Researcher: The target is a bacterial BFN domain-containing protein: MQEMVIYGVSFDLVGKQPIVLLKTADGNKFLPIWIGHPEAAAILMKLQGASTPRPMTHDLVTDMLGQLDAQVVRITVTELKENTFFASITVQQDGSEIEIDSRPSDAIALAVRAEAPIFAADDVIEESAIEFEGEEVNEEEIVSEFKQFLEHVTPDEFAEAEGEEET

The starting nanobody, numbered sequentially along its chain, is: EVQLVESGGGTVQPGGSLRLSCEVSGTSVLILSKGWDRQAPGKQRELVATIYVFGFIIYADSVKGRFAISRDKDKNTVYLEMNNLKPEDTAVYYCDVSYFYPGGVSSSRSWGQGTQVTVSS

Predicted complex (target, then binder):
């Protein structure tokens, strides 16, 4: 099991689905996870510091856990089976840990809200992660591209597909 | 940065077969998927087939069962085997890749120059 960081959220133009890209915290392995449009919007809104007049679903879940004195301790991407990724949300309540099955998209959206660490099982990383053919990483180019992306991406671009899925 | 070299197009009779190949080169990118689009005269470009890094494959309904996409794990090469070709398969076929630069803040998509496939009696 390895700790992961969110490296980015983007759109797969071929499959017409959003992707969250996770990176190994200590390494150079990248795990692409296809997620739904509403979940991608929820992740992006939190990463950008945006807020809404009413709590969205993931905000509501976070509030409910807080009212029950429960804390998200971590989430783990546990398995890839038949092209589907599985995750577990580990919640602590009254000194006990409870594991809740979840889609990775929802687990990640909760993790960013709770500021909880994200993990992936070693076999998921071995099976599905990719690496740069890594001669070098230019940090200045990355920072510049990152700023341009954040200035131009909007959660509304992902929300356009929400209407199609939630009819 | 990402370069795509397509080959294998040509003219065949209906019912014939062709094999397209595309060599993908470039450094410092994370390739997410490789595939093929096509564009017939006067029509919009459409997806033909794609293969994702974890092995999942998508085909257009019009080519399912006749076309097969594959890749070479040791080379950045993707293939399209086209069997039982029909006149409606006549189009320019483009190699298509989806990828991330380092930083991961956005994805990019590139197409090759295209290779002509003509199915005529």
């Amino acid at each position: 099991m390895q700790e992961m960081v969110i490296y980015g959220v983007s759109f797969d133009l071929v499959g017409k689905q959003p992707i969250v890209l996770l990176k190994t915290a200590d390494g150079n392995k990248f795990l692409p996870i296809w997620i739904g449009h509403p979940e991608a919007a929820a992740i992006l809104m939190k990463l950008q510091g945006a807020s809404t007049p009413r709590p969205m679903t993931h905000d509501l879940v976070t509030d409910m856990l807080g009212q029950l004195d429960a804390q998200v301790v971590r989430i783990t991407v546990t398995e890839l089976k038949e092209n589907t990724f599985f995750a577990s949300i580990t919640v602590q309540q009254d000194g006990s840990e409870i594991e809740i099955d979840s889609r990775p998209s929802d687990a990640i959206a909760l993790a960013v809200r709770a500021e909880a660490p994200i993990f992936a099982a070693d076999d998921v990383i071995e099976e599905s992660a990719i690496e740069f053919e890594g001669e070098e990483v230019n940090e200045e180019e990355i920072v510049s591209e990152f700023k341009q992306f954040l200035e131009h991406v909007t959660p509304d671009e992902f929300a356009e597909a929400e209407g199609e899925e939630e009819t | 940065e990402v370069q795509l070299v397509e080959s294998g197009g040509g003219t065949v009779q209906p019912g014939g077969s062709l094999r397209l190949s595309c060599e993908v080169s470039g450094t410092s990118v994370l390739i997410l998927s490789k595939g093929w689009d096509r564009q017939a005269p006067g029509k919009q470009r459409e997806l033909v087939a794609t293969i994702y890094v974890f092995g999942f494959i998508i085909y257009a309904d019009s080519v399912k069962g006749r076309f097969a996409i594959s890749r070479d794990k040791d080379k950045n090469t993707v293939y399209l085997e086209m069997n039982n070709l029909k006149p409606e398969d006549t189009a320019v076929y483009y190699c298509d890749v989806s990828y991330f630069y380092p930083g991961g803040v956005s994805s990019s998509r590139s197409w090759g120059q295209g290779t002509q496939v003509t199915v005529s009696s």

How does it sit?

Modeller: It has no reliable placement on the target. All structures and outcomes here are computed rather than measured, and real binding may differ.

Researcher: Take L to I at position 32 in CDR1, with F to Y at 56 in CDR2. Neither has defined contacts. Would you expect this to destabilise the complex?

Modeller: No, predicted stability stays about the same. Both mutations are conservative, and the placement remains uncertain. The starting design stays as the template, the best design so far.

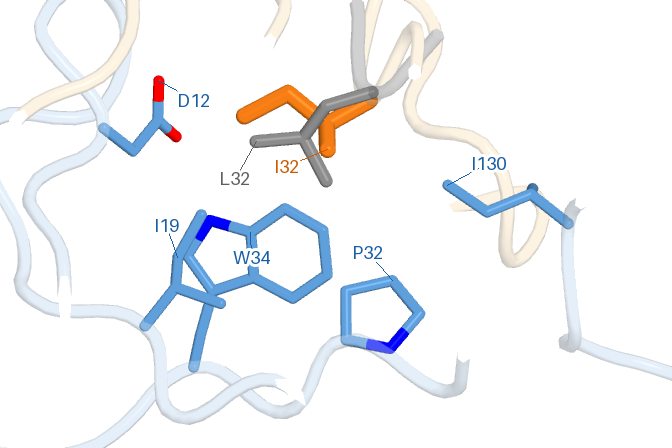
L to I at position 32 with target D12, I19, P32, W34 and I130, the old side chain gray, the new orange and the target blue. Only one of the repeated predictions is pictured each time, with dashes for its possible hydrogen bonds; the text follows the consensus of the predictions, so the two can differ.

Researcher: How is the favourability of binding affected by D to W at 96 and F to G at 100, both in CDR3 and without known partners?

Modeller: It is predicted to go down. There is still no dependable pose, so contacts cannot explain why.

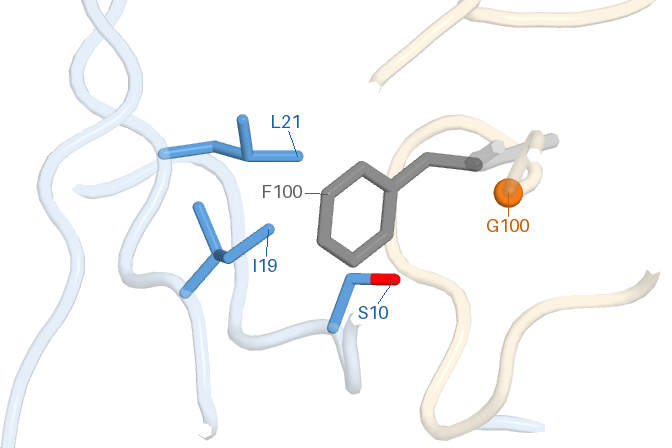
F to G at position 100 with target S10, I19 and L21.

Researcher: Would S to G at 28, another unplaced CDR1 residue, give a stronger or weaker binder?

Modeller: Much stronger, in the prediction, and this mutant becomes the template. A defined pose appears, with G28 hydrogen bonding backbone to backbone with target E133. Glycine allows backbone angles that serine disfavours, which may let CDR1 lie against that target loop.

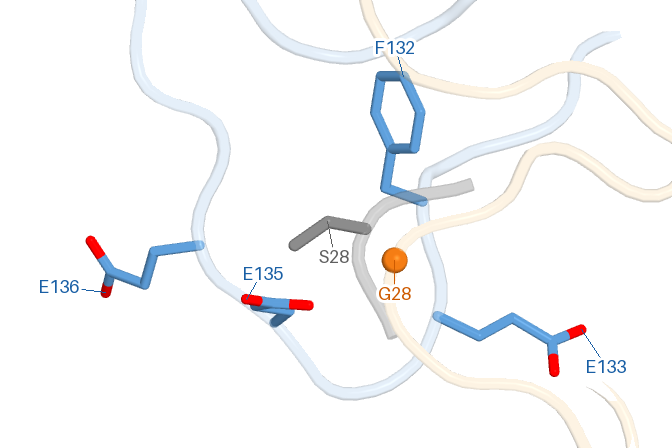
S to G at position 28 with target F132, E133, E135 and E136.

Researcher: Binder L30 lies against target F30, I130, E131 and F132. Would L to V at 30 destabilise the complex?

Modeller: Yes, it is likely destabilised severely, and the pose becomes uncertain again. Valine is shorter and branches next to the backbone, so it probably cannot fill this largely hydrophobic patch.

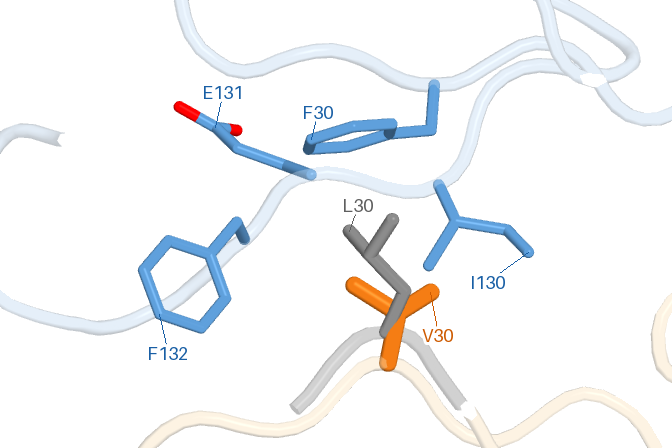
L to V at position 30 with target F30, I130, E131 and F132.

Researcher: Consider G to K at 26, L to D at 32 and F to I at 100. G26 grazes target E133, L32 contacts target D12, I19 and P32, and F100 contacts target S10, I19 and L21. What happens to binding?

Modeller: Its predicted favourability falls sharply, and no reliable pose survives. Aspartate at 32 would put a negative charge beside hydrophobic residues and the acidic target D12. That is a plausible cause, but it is not isolated.

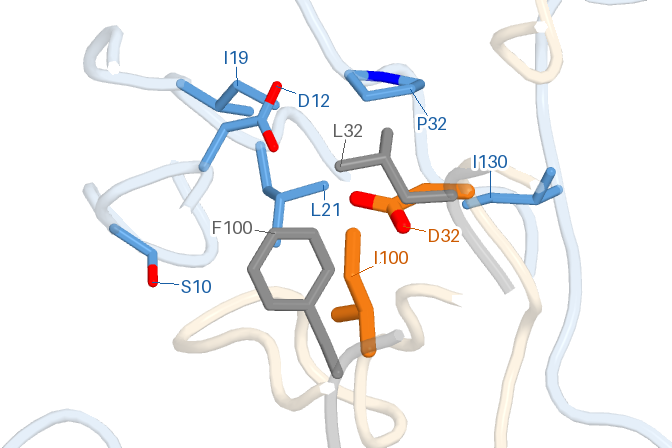
F to I at 100 and L to D at 32, laid onto the template's pose, with target S10, D12, I19, L21, P32 and I130.

Researcher: G55 in CDR2 just brushes target N83. Is G to Y at 55 stronger or weaker?

Modeller: Weaker, by prediction. The tyrosine rests on target L80, N83 and F85, and CDR1 gains contacts with target E133, so the contacts don't explain the decline. The loop may need glycine's flexibility.

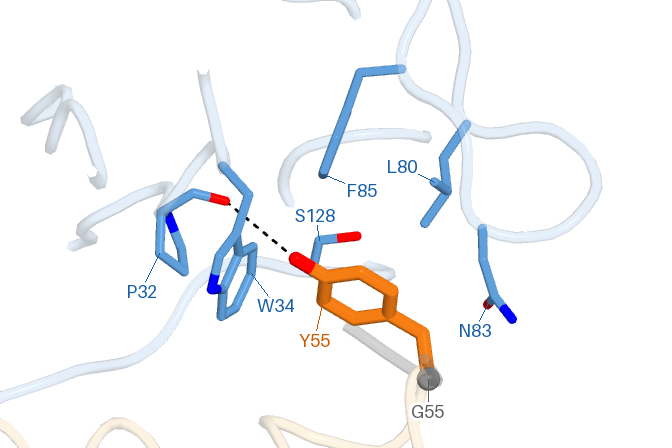
G to Y at position 55 with target P32, W34, L80, N83, F85 and S128.

Researcher: The backbone of G103 in CDR3 hydrogen bonds to target Y7. Would G to H at 103 destabilise the complex?

Modeller: Yes, it likely would. Histidine leans on target E145, and the bond to Y7 passes to binder P102. Adding a side chain may force the loop into a less comfortable shape.

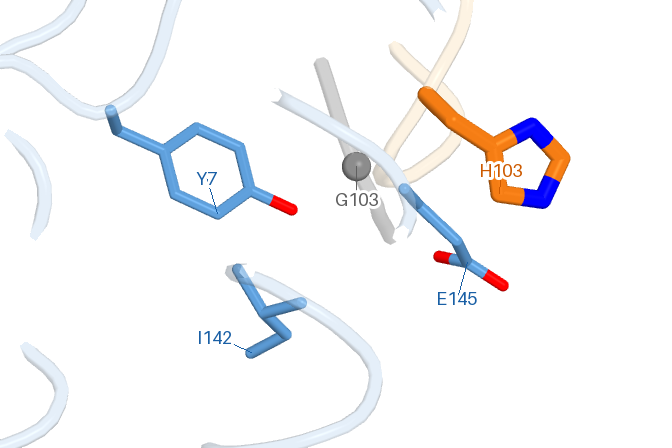
G to H at position 103 with target Y7, I142 and E145.

Researcher: What about Y to T at 52, F to W at 100 and Y to N at 101? Y52 in CDR2 hydrogen bonds to target D12 and the G15 backbone, and packs against D12 and W34. F100 sits on target S10, I19 and L21, while Y101 skims target F132.

Modeller: Computed favourability drops steeply. T52 keeps only the W34 contact, and N101 has no lasting partner, although W100 extends to target G8 and V9. Threonine cannot reach as far as tyrosine, so the lost hydrogen bonds are a reasonable suspect among several changes.

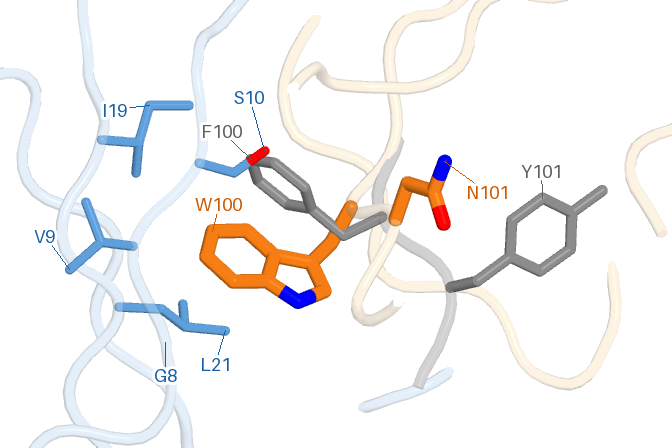
F to W at 100 and Y to N at 101 with target G8, V9, S10, I19 and L21.

Researcher: Take V to T at 29, F to I at 56 and R to D at 109. V29 lightly touches target E131 to E133. F56 contacts target W34 and N83, with a backbone hydrogen bond to N83, and R109 in CDR3 rests on target V14. Stronger or weaker?

Modeller: It is expected to be weaker. T29 only grazes F132, I56 keeps its packing but loses the hydrogen bond, and D109 loses hold of the target. Reversing that charge may also suit this acidic protein poorly, though any of the three could contribute.

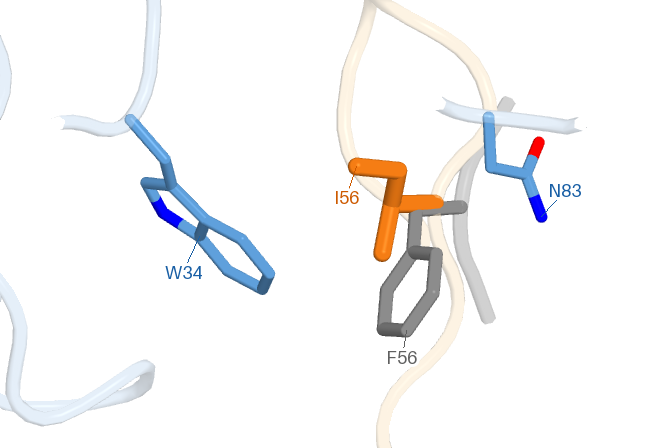
F to I at position 56 with target W34 and N83.

Researcher: F54 in CDR2 lies on target P32, W34 and F85, and S98 in CDR3 only just reaches target D12 and V14. Would F to T at 54 with S to Q at 98 destabilise the complex?

Modeller: No, it is likely stabilised, and this becomes the template. T54 fits against target W34, L80 and F85. Q98 hydrogen bonds to target D12 and the L13 backbone, and packs along D12 to V14. Glutamine's longer reach probably helps, but the two mutations share the result.

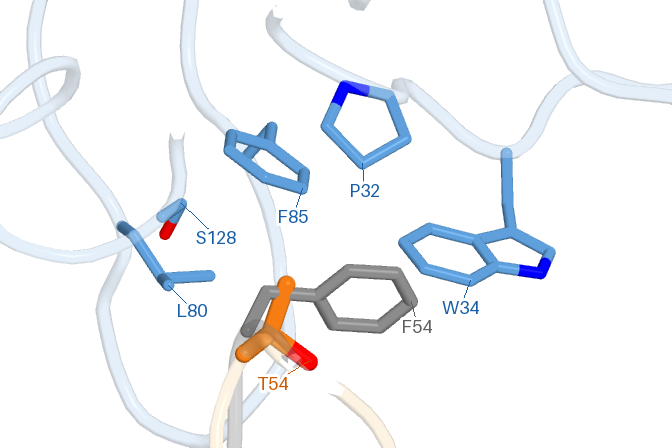
F to T at position 54 with target P32, W34, L80, F85 and S128.

Researcher: How is binding affected by L to V at 30 together with V to I at 53? L30 still occupies its patch, and V53 in CDR2 contacts target I130.

Modeller: Predicted favourability goes down greatly. I53 keeps the I130 contact, but V30 retains only target F132. Since valine at 30 is also damaging alone, its short reach is the likely main cause.

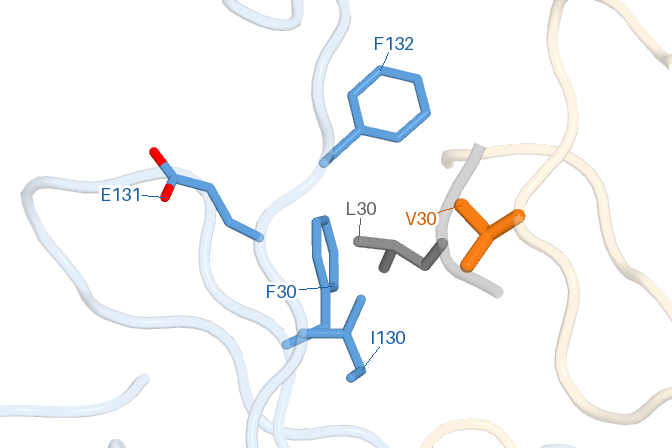
L to V at position 30 with target F30, I130, E131 and F132.

Researcher: In CDR3, consider F to I at 100, P to V at 102 and S to E at 106. F100 now contacts target S10 and L21, P102 rests on target F132, and S106 brushes target S10. Stronger or weaker?

Modeller: Stronger, as modelled, so all three enter the template. V102 spans target F132 and V137, while I100 and E106 touch only lightly. Binder G104 and S107 gain hydrogen bonds to target Y7 and S10 respectively, though binder L32 loses packing. Removing proline may let the loop settle along the target strand, but no single mutation can be credited.

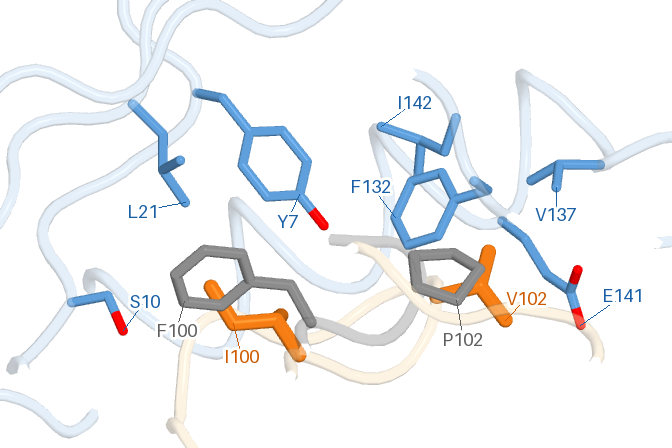
P to V at 102 and F to I at 100 with target Y7, S10, L21, F132, V137, E141 and I142.

Researcher: Would V to I at 53, F to Q at 56 and S to A at 108 destabilise the complex? V53 contacts target I130, F56 packs against and hydrogen bonds to target N83, and S108 grazes target L13.

Modeller: Yes, it is likely destabilised. I53 and A108 keep their partners, but Q56 disengages and CDR1 loses packing on target E131 and E133. The bulkier isoleucine might nudge CDR1 aside, though that is conjecture.

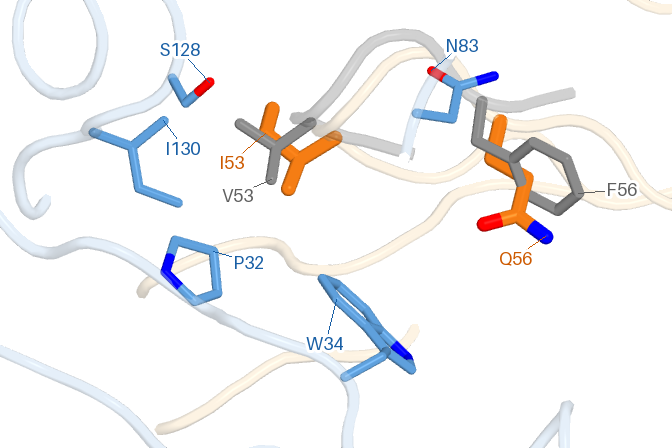
V to I at 53 and F to Q at 56 with target P32, W34, N83, S128 and I130.

Researcher: And how is favourability affected by F to Q at 56 alone, against that same N83?

Modeller: It is essentially unaffected in the prediction, and the template keeps F56. Glutamine preserves both the packing and the backbone hydrogen bond, so the ring seems dispensable. The previous decline therefore probably involves position 53 or 108, or the combination.

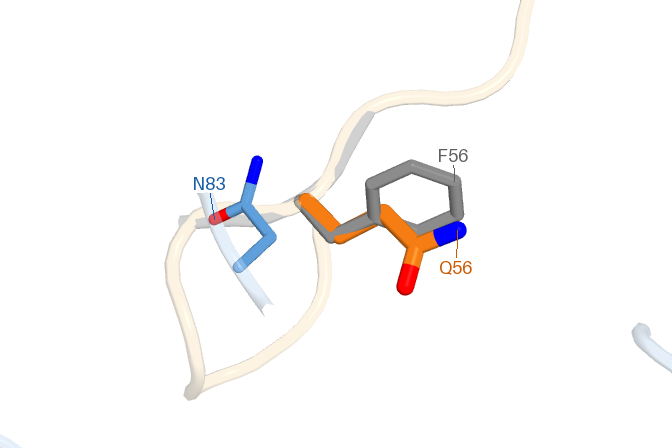
F to Q at position 56 with target N83.

Researcher: Take V to T at 105, with S to D at both 107 and 108. V105 packs against target Y7 and F149, and its backbone bonds to target S10. S107 hydrogen bonds to target S10 and the F11 backbone, and both serines touch target L13. Stronger or weaker?

Modeller: Far weaker, by prediction. T105 merely skims F149. D107 contacts F11 and L13 without serine's hydrogen bonds, D108 still grazes L13, and binder G104 loses its bond to Y7. Added polarity at an aromatic patch and two negative charges near target D12 could both hurt.

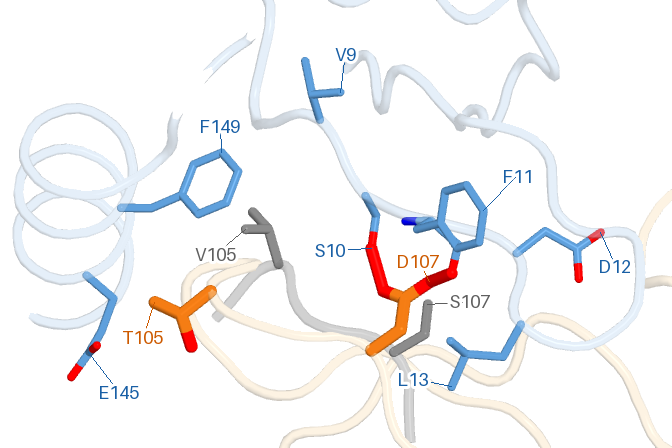
S to D at 107 and V to T at 105 with target V9, S10, F11, D12, L13, E145 and F149.

Researcher: Y101 makes only glancing contact with target F132. Would Y to I at 101 destabilise the complex?

Modeller: No, stability likely stays the same, and the template is kept. Isoleucine touches F132 just as lightly, suggesting that this side chain contributes little.

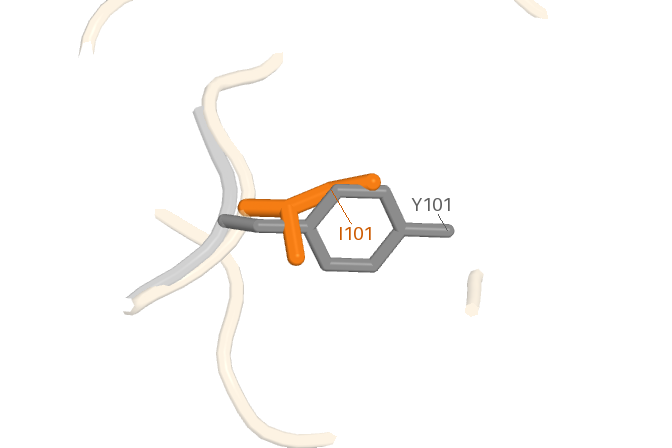
Y to I at position 101, with no target residue close enough to draw.

Researcher: Which design is best overall?

Modeller: The one carrying G28, T54, Q98, I100, V102 and E106. It has a confident modelled interface and is predicted to bind far better than the start: EVQLVESGGGTVQPGGSLRLSCEVSGTGVLILSKGWDRQAPGKQRELVATIYVTGFIIYADSVKGRFAISRDKDKNTVYLEMNNLKPEDTAVYYCDVQYIYVGGVESSRSWGQGTQVTVSS

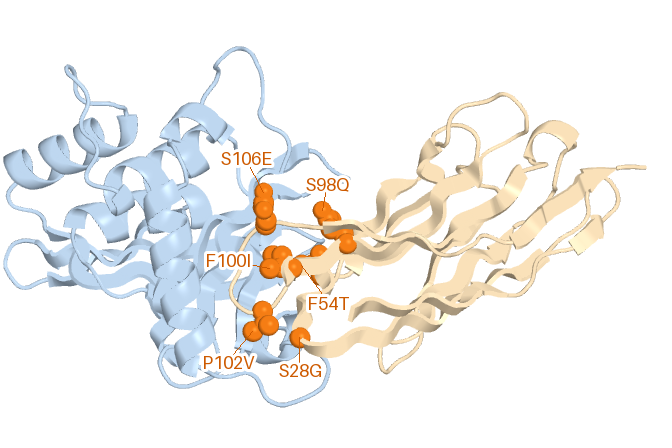
The final complex, target pale blue and binder pale orange, with side chains that differ from the start as orange spheres.

Researcher: What does this target want from a binder?

Modeller: The predictions favour CDR1 lying along target I130 to E133, with glycine at 28 for a backbone fit and leucine at 30 for hydrophobic reach. Those two have the clearest single-mutation support.

Evidence from combined mutations favours long hydrogen-bonding side chains, Y52 and Q98, at target D12, and a small hydroxyl, S107, at target S10 and F11. It also favours compact hydrophobic residues, with V102 against target F132 and V137, and V105 against target Y7 and F149. Positions 56 and 101 tolerate some change.

The predictions argue against shortening L30, putting bulky residues in place of G55 or G103 and, less certainly, placing aspartate at 32 or 107 to 109.